Mutations in a minibinder against ribosomal RNA small subunit methyltransferase E

The target was ribosomal RNA small subunit methyltransferase E from Alphaproteobacteria.

Target sequence: MKFVPRLFVDDMLGAGVEIEISKAHCHYLFNVLRLEKGESFLAFDGKNGEWRIEIIEASKKHGVGKCATQTRAQDTLPNLTLYFAPIKGHRNDAIIEKATELGAAHIVPIITEHTIVRKTNTEKMRQIVIEAAQQCERLCVPQIHEPISLEQLLANLDKNQTIIFADEAGEGHFDAHSLANASESIGLLVGPEGGFSSSEREMIRDCKQAIATSFGKRILRADTATYAGLTLIQALWGDWKKQT

Starting binder, 68 residues: EEELTPSYRRFFRDQQRRFSRLLMRLDGLDDDDDNAYGNADEDEIDALADAFAEEFQEEFARLIEEER

Predicted complex (target, then binder):
């Protein structure tokens, strides 16, 4: 019985293309799984779909593979961005892992007045979402952005983006009509666990592209609000809808 | 050949995640790591990968026997 691993690669894949297998992948494929020359794994590059890669050279630290067969054509995800305030520990890792599963195309850490974690390990975050994309079988990896301030976000919004503002102190209701009329992209903005400050709320309220939304009568923690918000957006606007 | 059972798929997914986390710690990327493994040389990485591989194969063999 053979397991066929599925791996994200930096190479541009295509029929007959040869790729150099990274050292990290060589350790997994050749040391752990003990795959050999002539065996195969699956790879995707985020641009050219998923390919079966035939191993043509295998050693502990060096390998060469060749694209044999495209197993899945590239797809396109809805242009969904998560803007979130980083939190401590494995709850932060879970946020970006689950955002990947829920189909986020972009993940942007936002620094607010009440944000406790002000530094991010962007490379660690990238590795976490790469693993999540491999596991959930999506054909692309979310782009992890460098942290920006709330002011920078609001000053530089794409005119075609609608922001859903998850405000635990707000009185708005989730509005399916607002999502049905949303532009070409949607961002979900989730604040820190201490909430947005009064001045921050004023800035967001003055942003014409922002829609303040409460997710019910109970206070949701930042990770729960993220999961709920992304789920509702995908169901009402995104790729959970029936094909039309 | 044979399609993997759900338990085998879960096992392989879990092990791939565990190995990815091991490599992150060895490269000093894990936020909770005190750099015990940051800057591990290639011989240290090889030894840890070999140890992981031996444990992987033993655990998989046990899973196969339990599923029979």
């Amino acid at each position: 019985m053979k397991f066929v691993p599925r791996l994200f690669v930096d190479d541009m894949l295509g029929a007959g293309v040869e790729i150099e297998i990274s050292k990290a992948h060589c350790h997994y494929l050749f040391n752990v799984l003990r795959l050999e020359k002539g065996e195969s794994f699956l790879a995707f590059d985020g641009k050219n779909g998923e390919w079966r890669i035939e191993i043509i050279e295998a050693s502990k630290k060096h390998g060469v593979g060749k694209c044999a067969t495209q197993t899945r054509a590239q797809d396109t995800l809805p242009n969904l961005t998560l803007y979130f305030a980083p939190i401590k520990g494995h709850r932060n890792d879970a946020i970006i892992e689950k955002a990947t599963e829920l189909g986020a195309a972009h993940i942007v850490p936002i620094i607010t007045e009440h944000t406790i974690v002000r530094k991010t390990n962007t490379e660690k975050m990238r590795q976490i979402v790469i693993e999540a994309a491999q596991q959930c079988e999506r054909l692309c990896v979310p782009q992890i952005h460098e942290p920006i301030s709330l002011e920078q976000l609001l000053a530089n919004l794409d005119k075609n983006q609608t922001i859903i503002f998850a405000d635990e102190a707000g009185e708005g209701h989730f509005d399916a009509h607002s999502l049905a009329n949303a532009s070409e992209s949607i961002g979900l903005l989730v604040g820190p666990e201490g909430g947005f400050s009064s001045s921050e709320r004023e800035m967001i309220r003055d942003c014409k592209q922002a829609i303040a939304t409460s997710f019910g009568k109970r206070i949701l923690r930042a990770d729960t609000a993220t999961y709920a918000g992304l789920t509702l957006i995908q169901a009402l606007w995104g790729d959970w809808k029936k094909q039309t | 050949e044979e399609e993997l059972t759900p338990s085998y798929r879960r096992f392989f997914r879990d092990q791939q995640r565990r190995f990815s986390r091991l490599l992150m710690r060895l490269d000093g990327l894990d936020d909770d790591d005190d750099n015990a493994y940051g800057n591990a040389d290639e011989d240290e990485i090889d030894a840890l990968a070999d140890a992981f591989a031996e444990e992987f194969q033993e655990e998989f063999a046990r899973l196969i026997e339990e599923e029979r």

All structures and changes in binding described here were predicted by computation, and none was confirmed by measurement.

The first design changed the binder's arginine 13 to threonine, glutamine 16 to leucine and aspartate 30 to tyrosine. In the first helix, Arg13 had made a backbone hydrogen bond to target Gln135 and Gln16 had rested against target Tyr28, while Asp30, in the central loop, had paired with target Lys124. The variant was predicted to lower affinity greatly, and the starting binder remained the reference. No reliable complex emerged, so the loss could not be assigned to any one mutation.

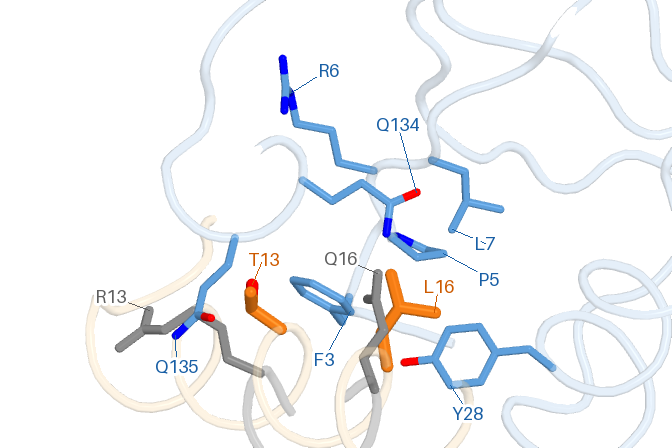
Glutamine 16 to leucine and arginine 13 to threonine near target Tyr28 and Gln135, with old side chains in gray, new ones in orange and target residues in blue. Dashes in these pictures mark polar contacts in a single prediction; only those that persist from model to model count as bonds in the text.

The second design changed phenylalanine 12 to proline and glutamine 16 to aspartate, removing side chains that had touched target Phe3 and Tyr28, respectively. The modelled complex appeared far less stable than the reference, and its geometry was uncertain. Proline lacks a backbone amide hydrogen and aspartate is a poor helix former, so either might have weakened the first helix.

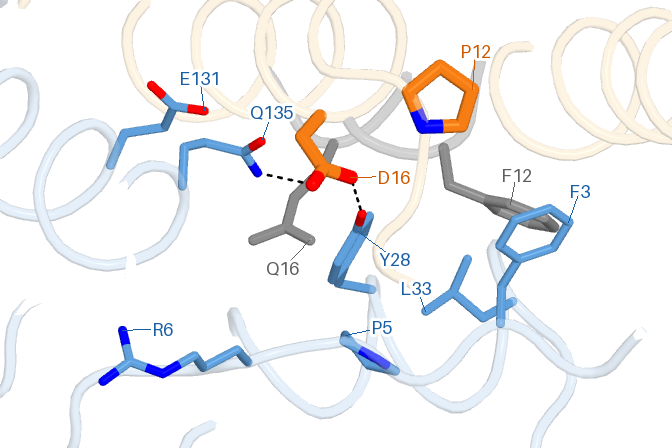
Glutamine 16 to aspartate and phenylalanine 12 to proline near target Phe3, Tyr28 and Glu131.

Arginine 13 to histidine was next combined with phenylalanine 52 to tryptophan. Arg13 had met target Gln135, and Phe52, in the second helix, had lain against target Val32. Predicted affinity stood far below that of the reference. The binder could not be placed reliably, leaving histidine's shorter reach and tryptophan's bulk as possible causes.

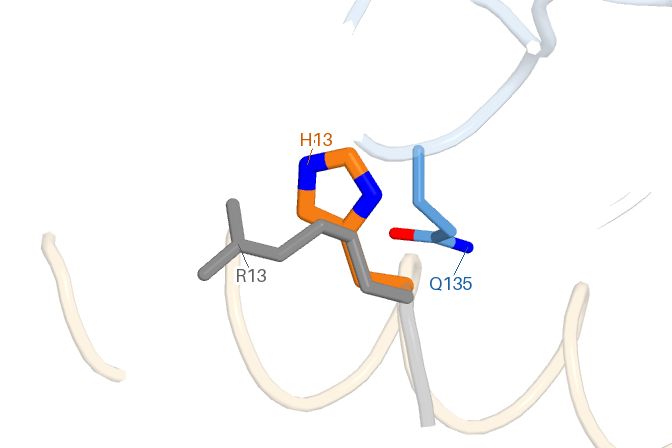
Arginine 13 to histidine beside target Gln135.

Another design changed arginine 17 to valine, phenylalanine 19 to alanine and aspartate 30 to alanine. Arg17 and Asp30 had formed salt bridges with target Glu97 and Lys124, and Phe19 had covered target His27, Tyr28 and Val32. According to the prediction, the binder became much worse at holding the target. No dependable arrangement was found, plausibly because charge pairing and nonpolar surface had been removed together.

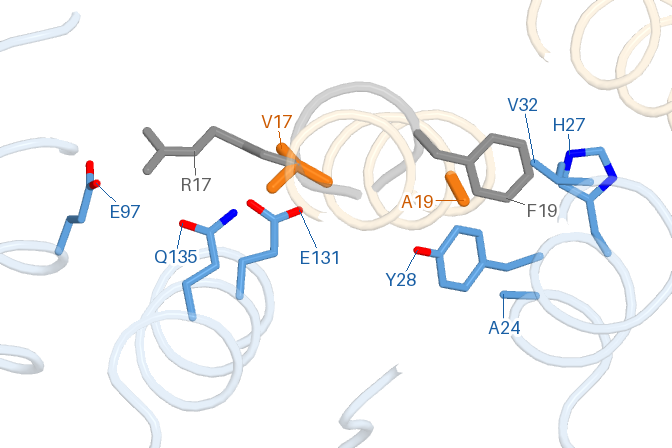
Phenylalanine 19 to alanine and arginine 17 to valine near target His27, Tyr28, Val32 and Glu97.

Leucine 29 to isoleucine altered a central loop residue that had touched target Glu123 and hydrogen-bonded through its backbone to target Asn121. Relative to the reference, this was predicted to be a better binder, and it became the new reference. Ile29 kept both contacts and also reached target Lys124, which gained a salt bridge with binder Asp32. Branching nearer the backbone may have settled the loop against that lysine. This apparently outweighed the approach of Asp32 to the like-charged target Asp93 and the loss of that residue's salt bridge with binder Arg21.

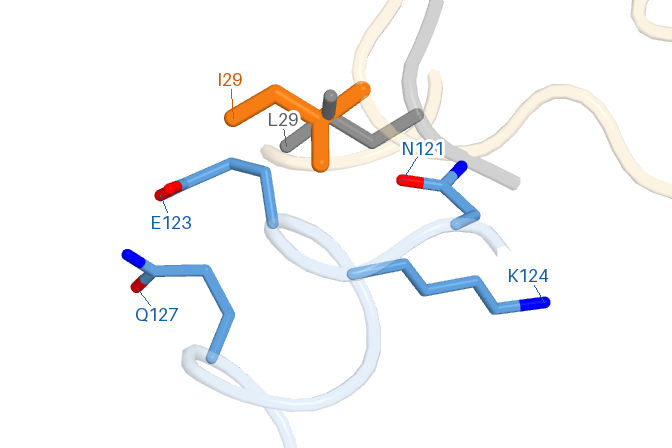
Leucine 29 to isoleucine beside target Asn121, Glu123 and Lys124.

Aspartate 33 to serine changed a loop residue with no lasting target contact. The mutation was predicted to preserve affinity, roughly, and was not retained. Serine also stayed clear of the target. Binder Asp32 no longer sat close to target Asp93, but that relief brought no evident benefit.

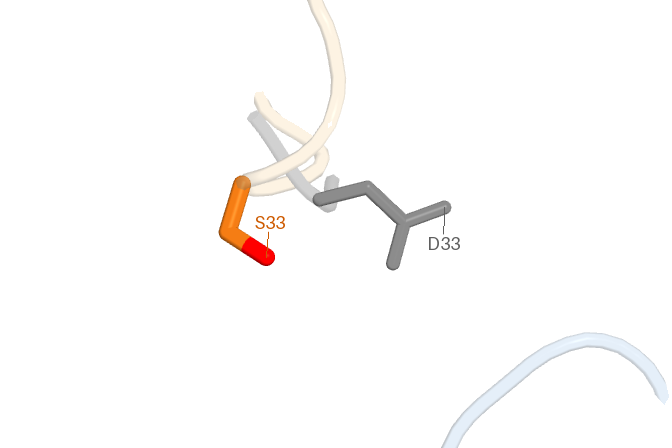
Aspartate 33 to serine, with no target residue near enough to be drawn.

Aspartate 50 to glutamate lengthened a second-helix side chain that had bonded to target Asn31 and Lys60. The computed complex appeared about as stable as the reference, which was kept. Glutamate made the same hydrogen bond and salt bridge, suggesting that either length of acid would serve.

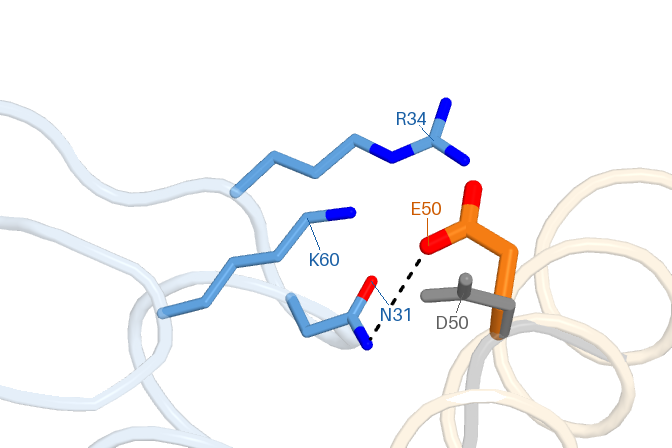
Aspartate 50 to glutamate near target Asn31 and Lys60.

Phenylalanine 52 to tyrosine was paired with glutamate 54 to methionine. Phe52 had touched target Val32, and Glu54 had formed a salt bridge with target Arg34. Expected affinity fell below that of the reference. Tyr52 still met the valine, whereas Met54 made no persistent target contact. The missing charge pair was a likely cause, although a cost from the tyrosine hydroxyl could not be excluded.

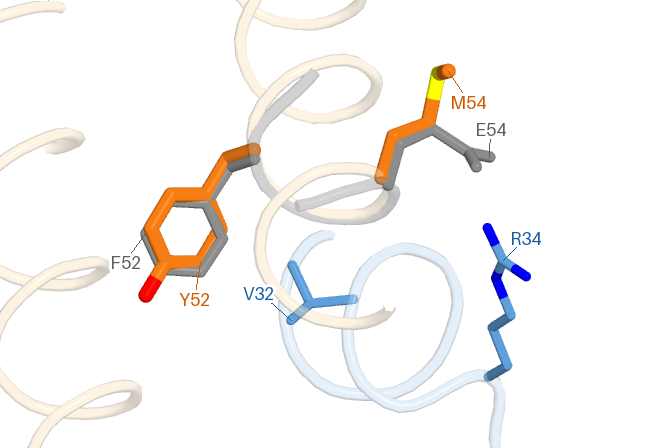
Phenylalanine 52 to tyrosine and glutamate 54 to methionine beside target Val32 and Arg34.

The next design changed leucine 4 to glutamate, glutamine 16 to leucine and aspartate 46 to isoleucine. In the reference, Leu4 had lain along target Met1, Lys2 and Phe3, Gln16 had touched target Tyr28 and bonded to the backbone of target Arg6, and Asp46 had paired with target Lys61. The prediction made this binder far worse at holding the target and gave no trustworthy complex. Each mutation reversed the polarity of a contacting side chain, so any could have contributed.

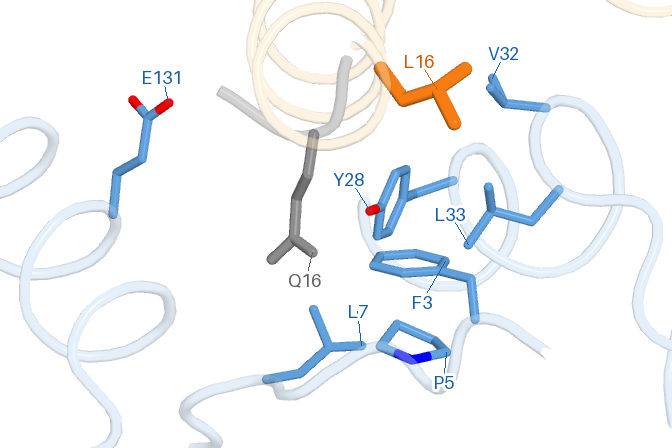
Glutamine 16 to leucine near target Phe3, Leu7, Tyr28 and Glu131.

Glutamate 54 to proline replaced only the partner of target Arg34. The result was predicted to be a much poorer binder than the reference. The salt bridge vanished and distant contacts rearranged: binder Phe19 left target His27, for example, while binder Asp46 bonded to it. The loss exceeded that of the design containing Met54, suggesting that proline also distorted the second helix.

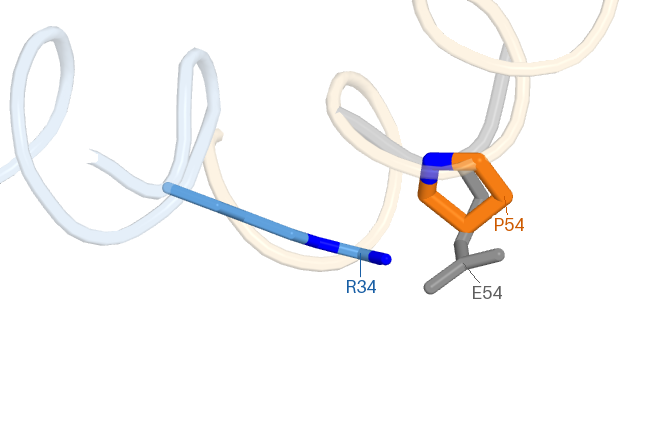
Glutamate 54 to proline beside target Arg34.

Phenylalanine 19 to valine was combined with isoleucine 29 to tyrosine. Phe19 had spanned target His27, Tyr28 and Val32, and Ile29 had fitted beside target Asn121, Glu123 and Lys124. The variant was computed to lower affinity sharply, and no binding mode was well defined. Valine may have been too small for its patch, or tyrosine too large for the loop site.

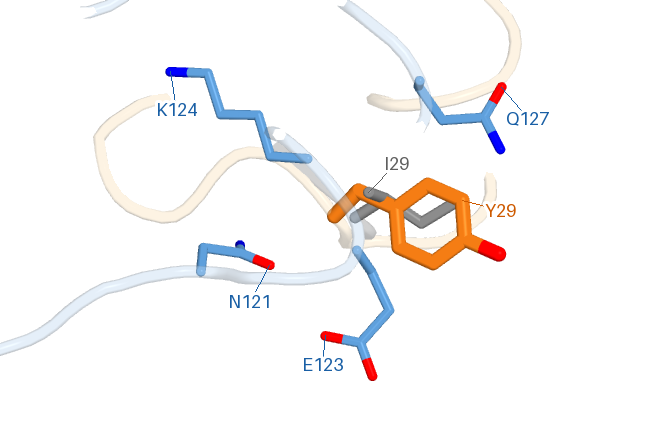
Isoleucine 29 to tyrosine near target Asn121, Glu123 and Lys124.

Glutamate 3 to tyrosine changed a residue in the binder's amino-terminal tail that had only grazed target Met1. The modelled complex appeared about as stable as the reference, and the mutation was set aside. The ring found no steady partner, so its added surface probably went unused.

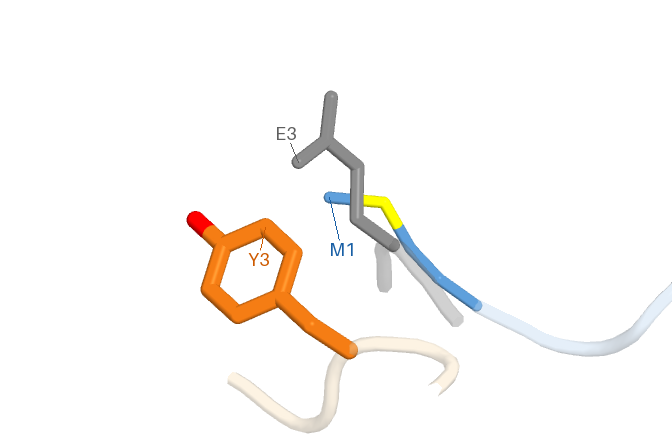
Glutamate 3 to tyrosine near target Met1.

Phenylalanine 12 to histidine and serine 20 to phenylalanine were introduced together in the first helix. Phe12 had contacted target Phe3 and Leu33, while Ser20 had merely brushed target Glu131. Predicted affinity rose above that of the reference, and both mutations were carried forward. His12 kept only the Phe3 contact, but Phe20 nestled among target Leu7, Ala24, His25 and Tyr28. Binder Gln16 also exchanged its hydrogen bond to target Arg6 for one to Glu131. Filling a largely nonpolar hollow with a ring was a plausible source of the gain, though neither mutation was tested alone.

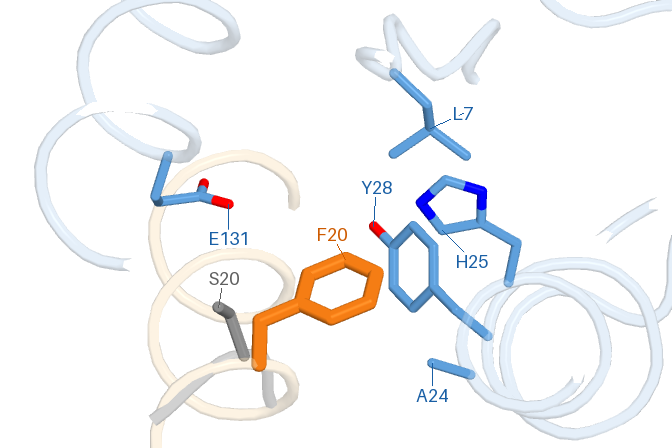
Serine 20 to phenylalanine among target Leu7, Ala24, His25 and Tyr28.

Phenylalanine 20 to methionine was then paired with glutamate 42 to methionine. Phe20 had occupied that hollow, and Glu42, in the second helix, had bridged target Lys23 and Lys61. According to the prediction, the binder became far worse at holding the target. Met20 touched only target Tyr28, and Met42 made just glancing contact with target Lys23 and His27. Methionine apparently replaced neither the broad ring nor the charge, but the separate costs were unknown.

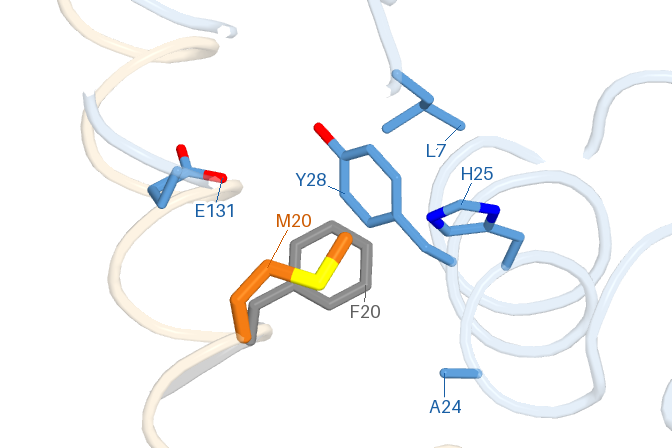
Phenylalanine 20 to methionine near target Leu7, Ala24, His25 and Tyr28.

A further design changed glutamate 2 to proline, alanine 49 to valine and glutamine 57 to histidine. Glu2 had touched target Met1. In the second helix, Ala49 had touched target His27, and Gln57 had lain against target Arg34 while bonding to the backbone of target Val32. This was predicted to be a better binder than the reference and replaced it. Pro2 made no lasting contact, Val49 reached target Asn31 as well as His27, and His57 preserved the glutamine's interactions. Binder Gln16 gained a hydrogen bond to target Tyr28, while binder Asp46 and Asp50 lost theirs to target His27 and Asn31. A closer fit at position 49 may have helped, but the credit could not be divided.

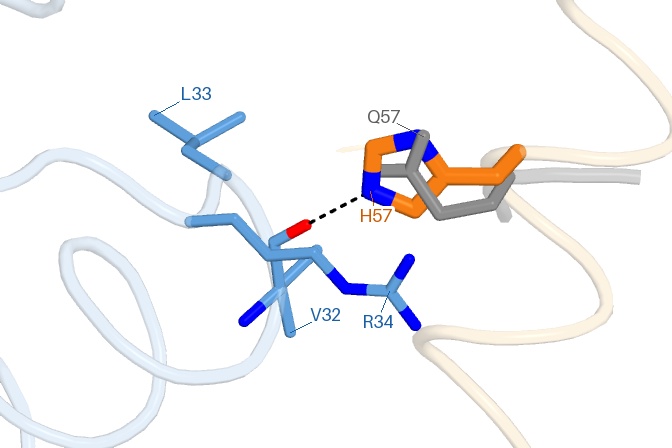
Glutamine 57 to histidine beside target Val32, Leu33 and Arg34.

Glutamate 1 to glycine, methionine 24 to arginine and glutamate 66 to alanine came next. Glu1 had paired with target Lys2, Met24 had leaned on target Lys124 and Gln127, and Glu66 had made no steady contact. The variant was predicted to leave affinity about unchanged and was not adopted. Gly1 and Ala66 stayed off the target, and Arg24 only skimmed target Lys124, Gln127 and Ile128. Binder Arg21 lost a salt bridge to target Asp93, regained since the loop mutation, but also moved away from the like-charged Lys124, so the effects may have offset each other.

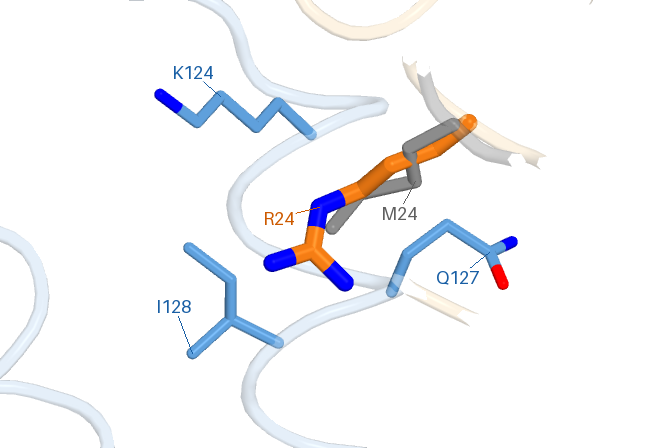
Methionine 24 to arginine near target Lys124, Gln127 and Ile128.

Glutamate 54 to aspartate shortened the acid paired with target Arg34. The predicted complex appeared about as stable as the reference, which was retained. Aspartate kept the salt bridge. Together with the methionine and proline designs, this suggested that charge mattered more here than length.

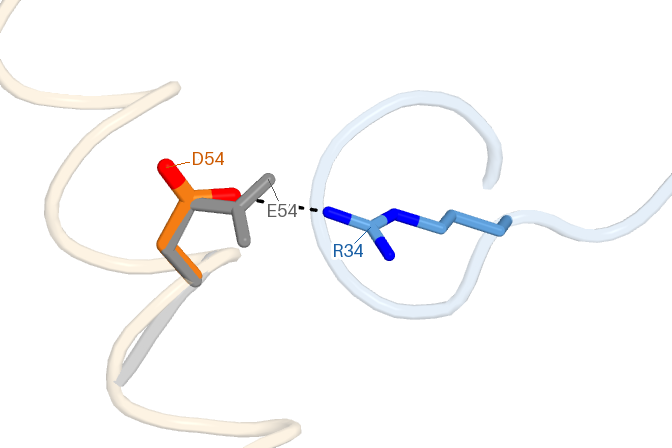
Glutamate 54 to aspartate beside target Arg34.

The best design overall was predicted to bind far better than the start, with a confidently modelled interface. It carried Pro2, His12, Phe20, Ile29, Val49 and His57.

Its sequence was: EPELTPSYRRFHRDQQRRFFRLLMRLDGIDDDDDNAYGNADEDEIDALVDAFAEEFHEEFARLIEEER

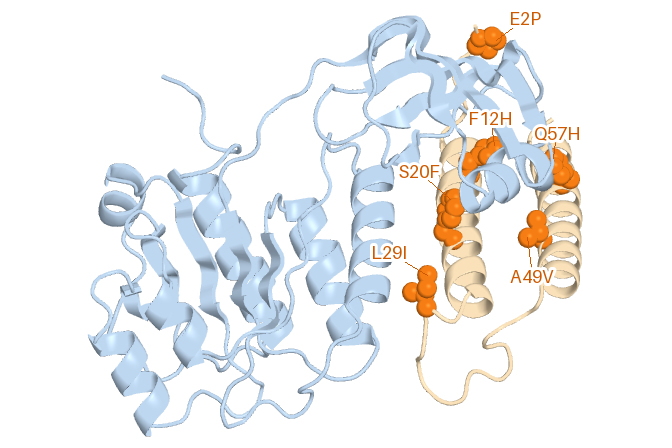
The whole final complex, with the target in pale blue, the binder in pale orange and side chains that differ from the start as orange spheres.

The predictions favored a nonpolar center on the target helix running from Ala24 to Leu33. Binder Phe19 covered target His27, Tyr28 and Val32, Phe20 sat against target Leu7, His25 and Tyr28, and Val49, Phe52 and Phe56 extended the cover toward target Asn31 and Leu33. Beside this center, the favored binder kept Gln16 to bond with target Tyr28 and Glu131, Arg13 to reach target Gln135 and Glu137, and isoleucine at position 29 next to target Lys124. Much of this evidence came from combined mutations.

Around the edge, the predictions favored acids facing the target's basic residues: binder position 42 for Lys23 and Lys61, 46 for Lys61, 50 for Lys60, 54 for Arg34, and 30 and 32 for Lys124. Aspartate and glutamate served about equally at 50 and 54. The predictions disfavored designs that put proline within a helix, shrank the rings at 19 or 20, replaced Arg13 or Gln16, or exchanged the paired acids at 30, 42, 46 or 54 for uncharged residues, while single changes at the peripheral positions 3 and 33 made little difference.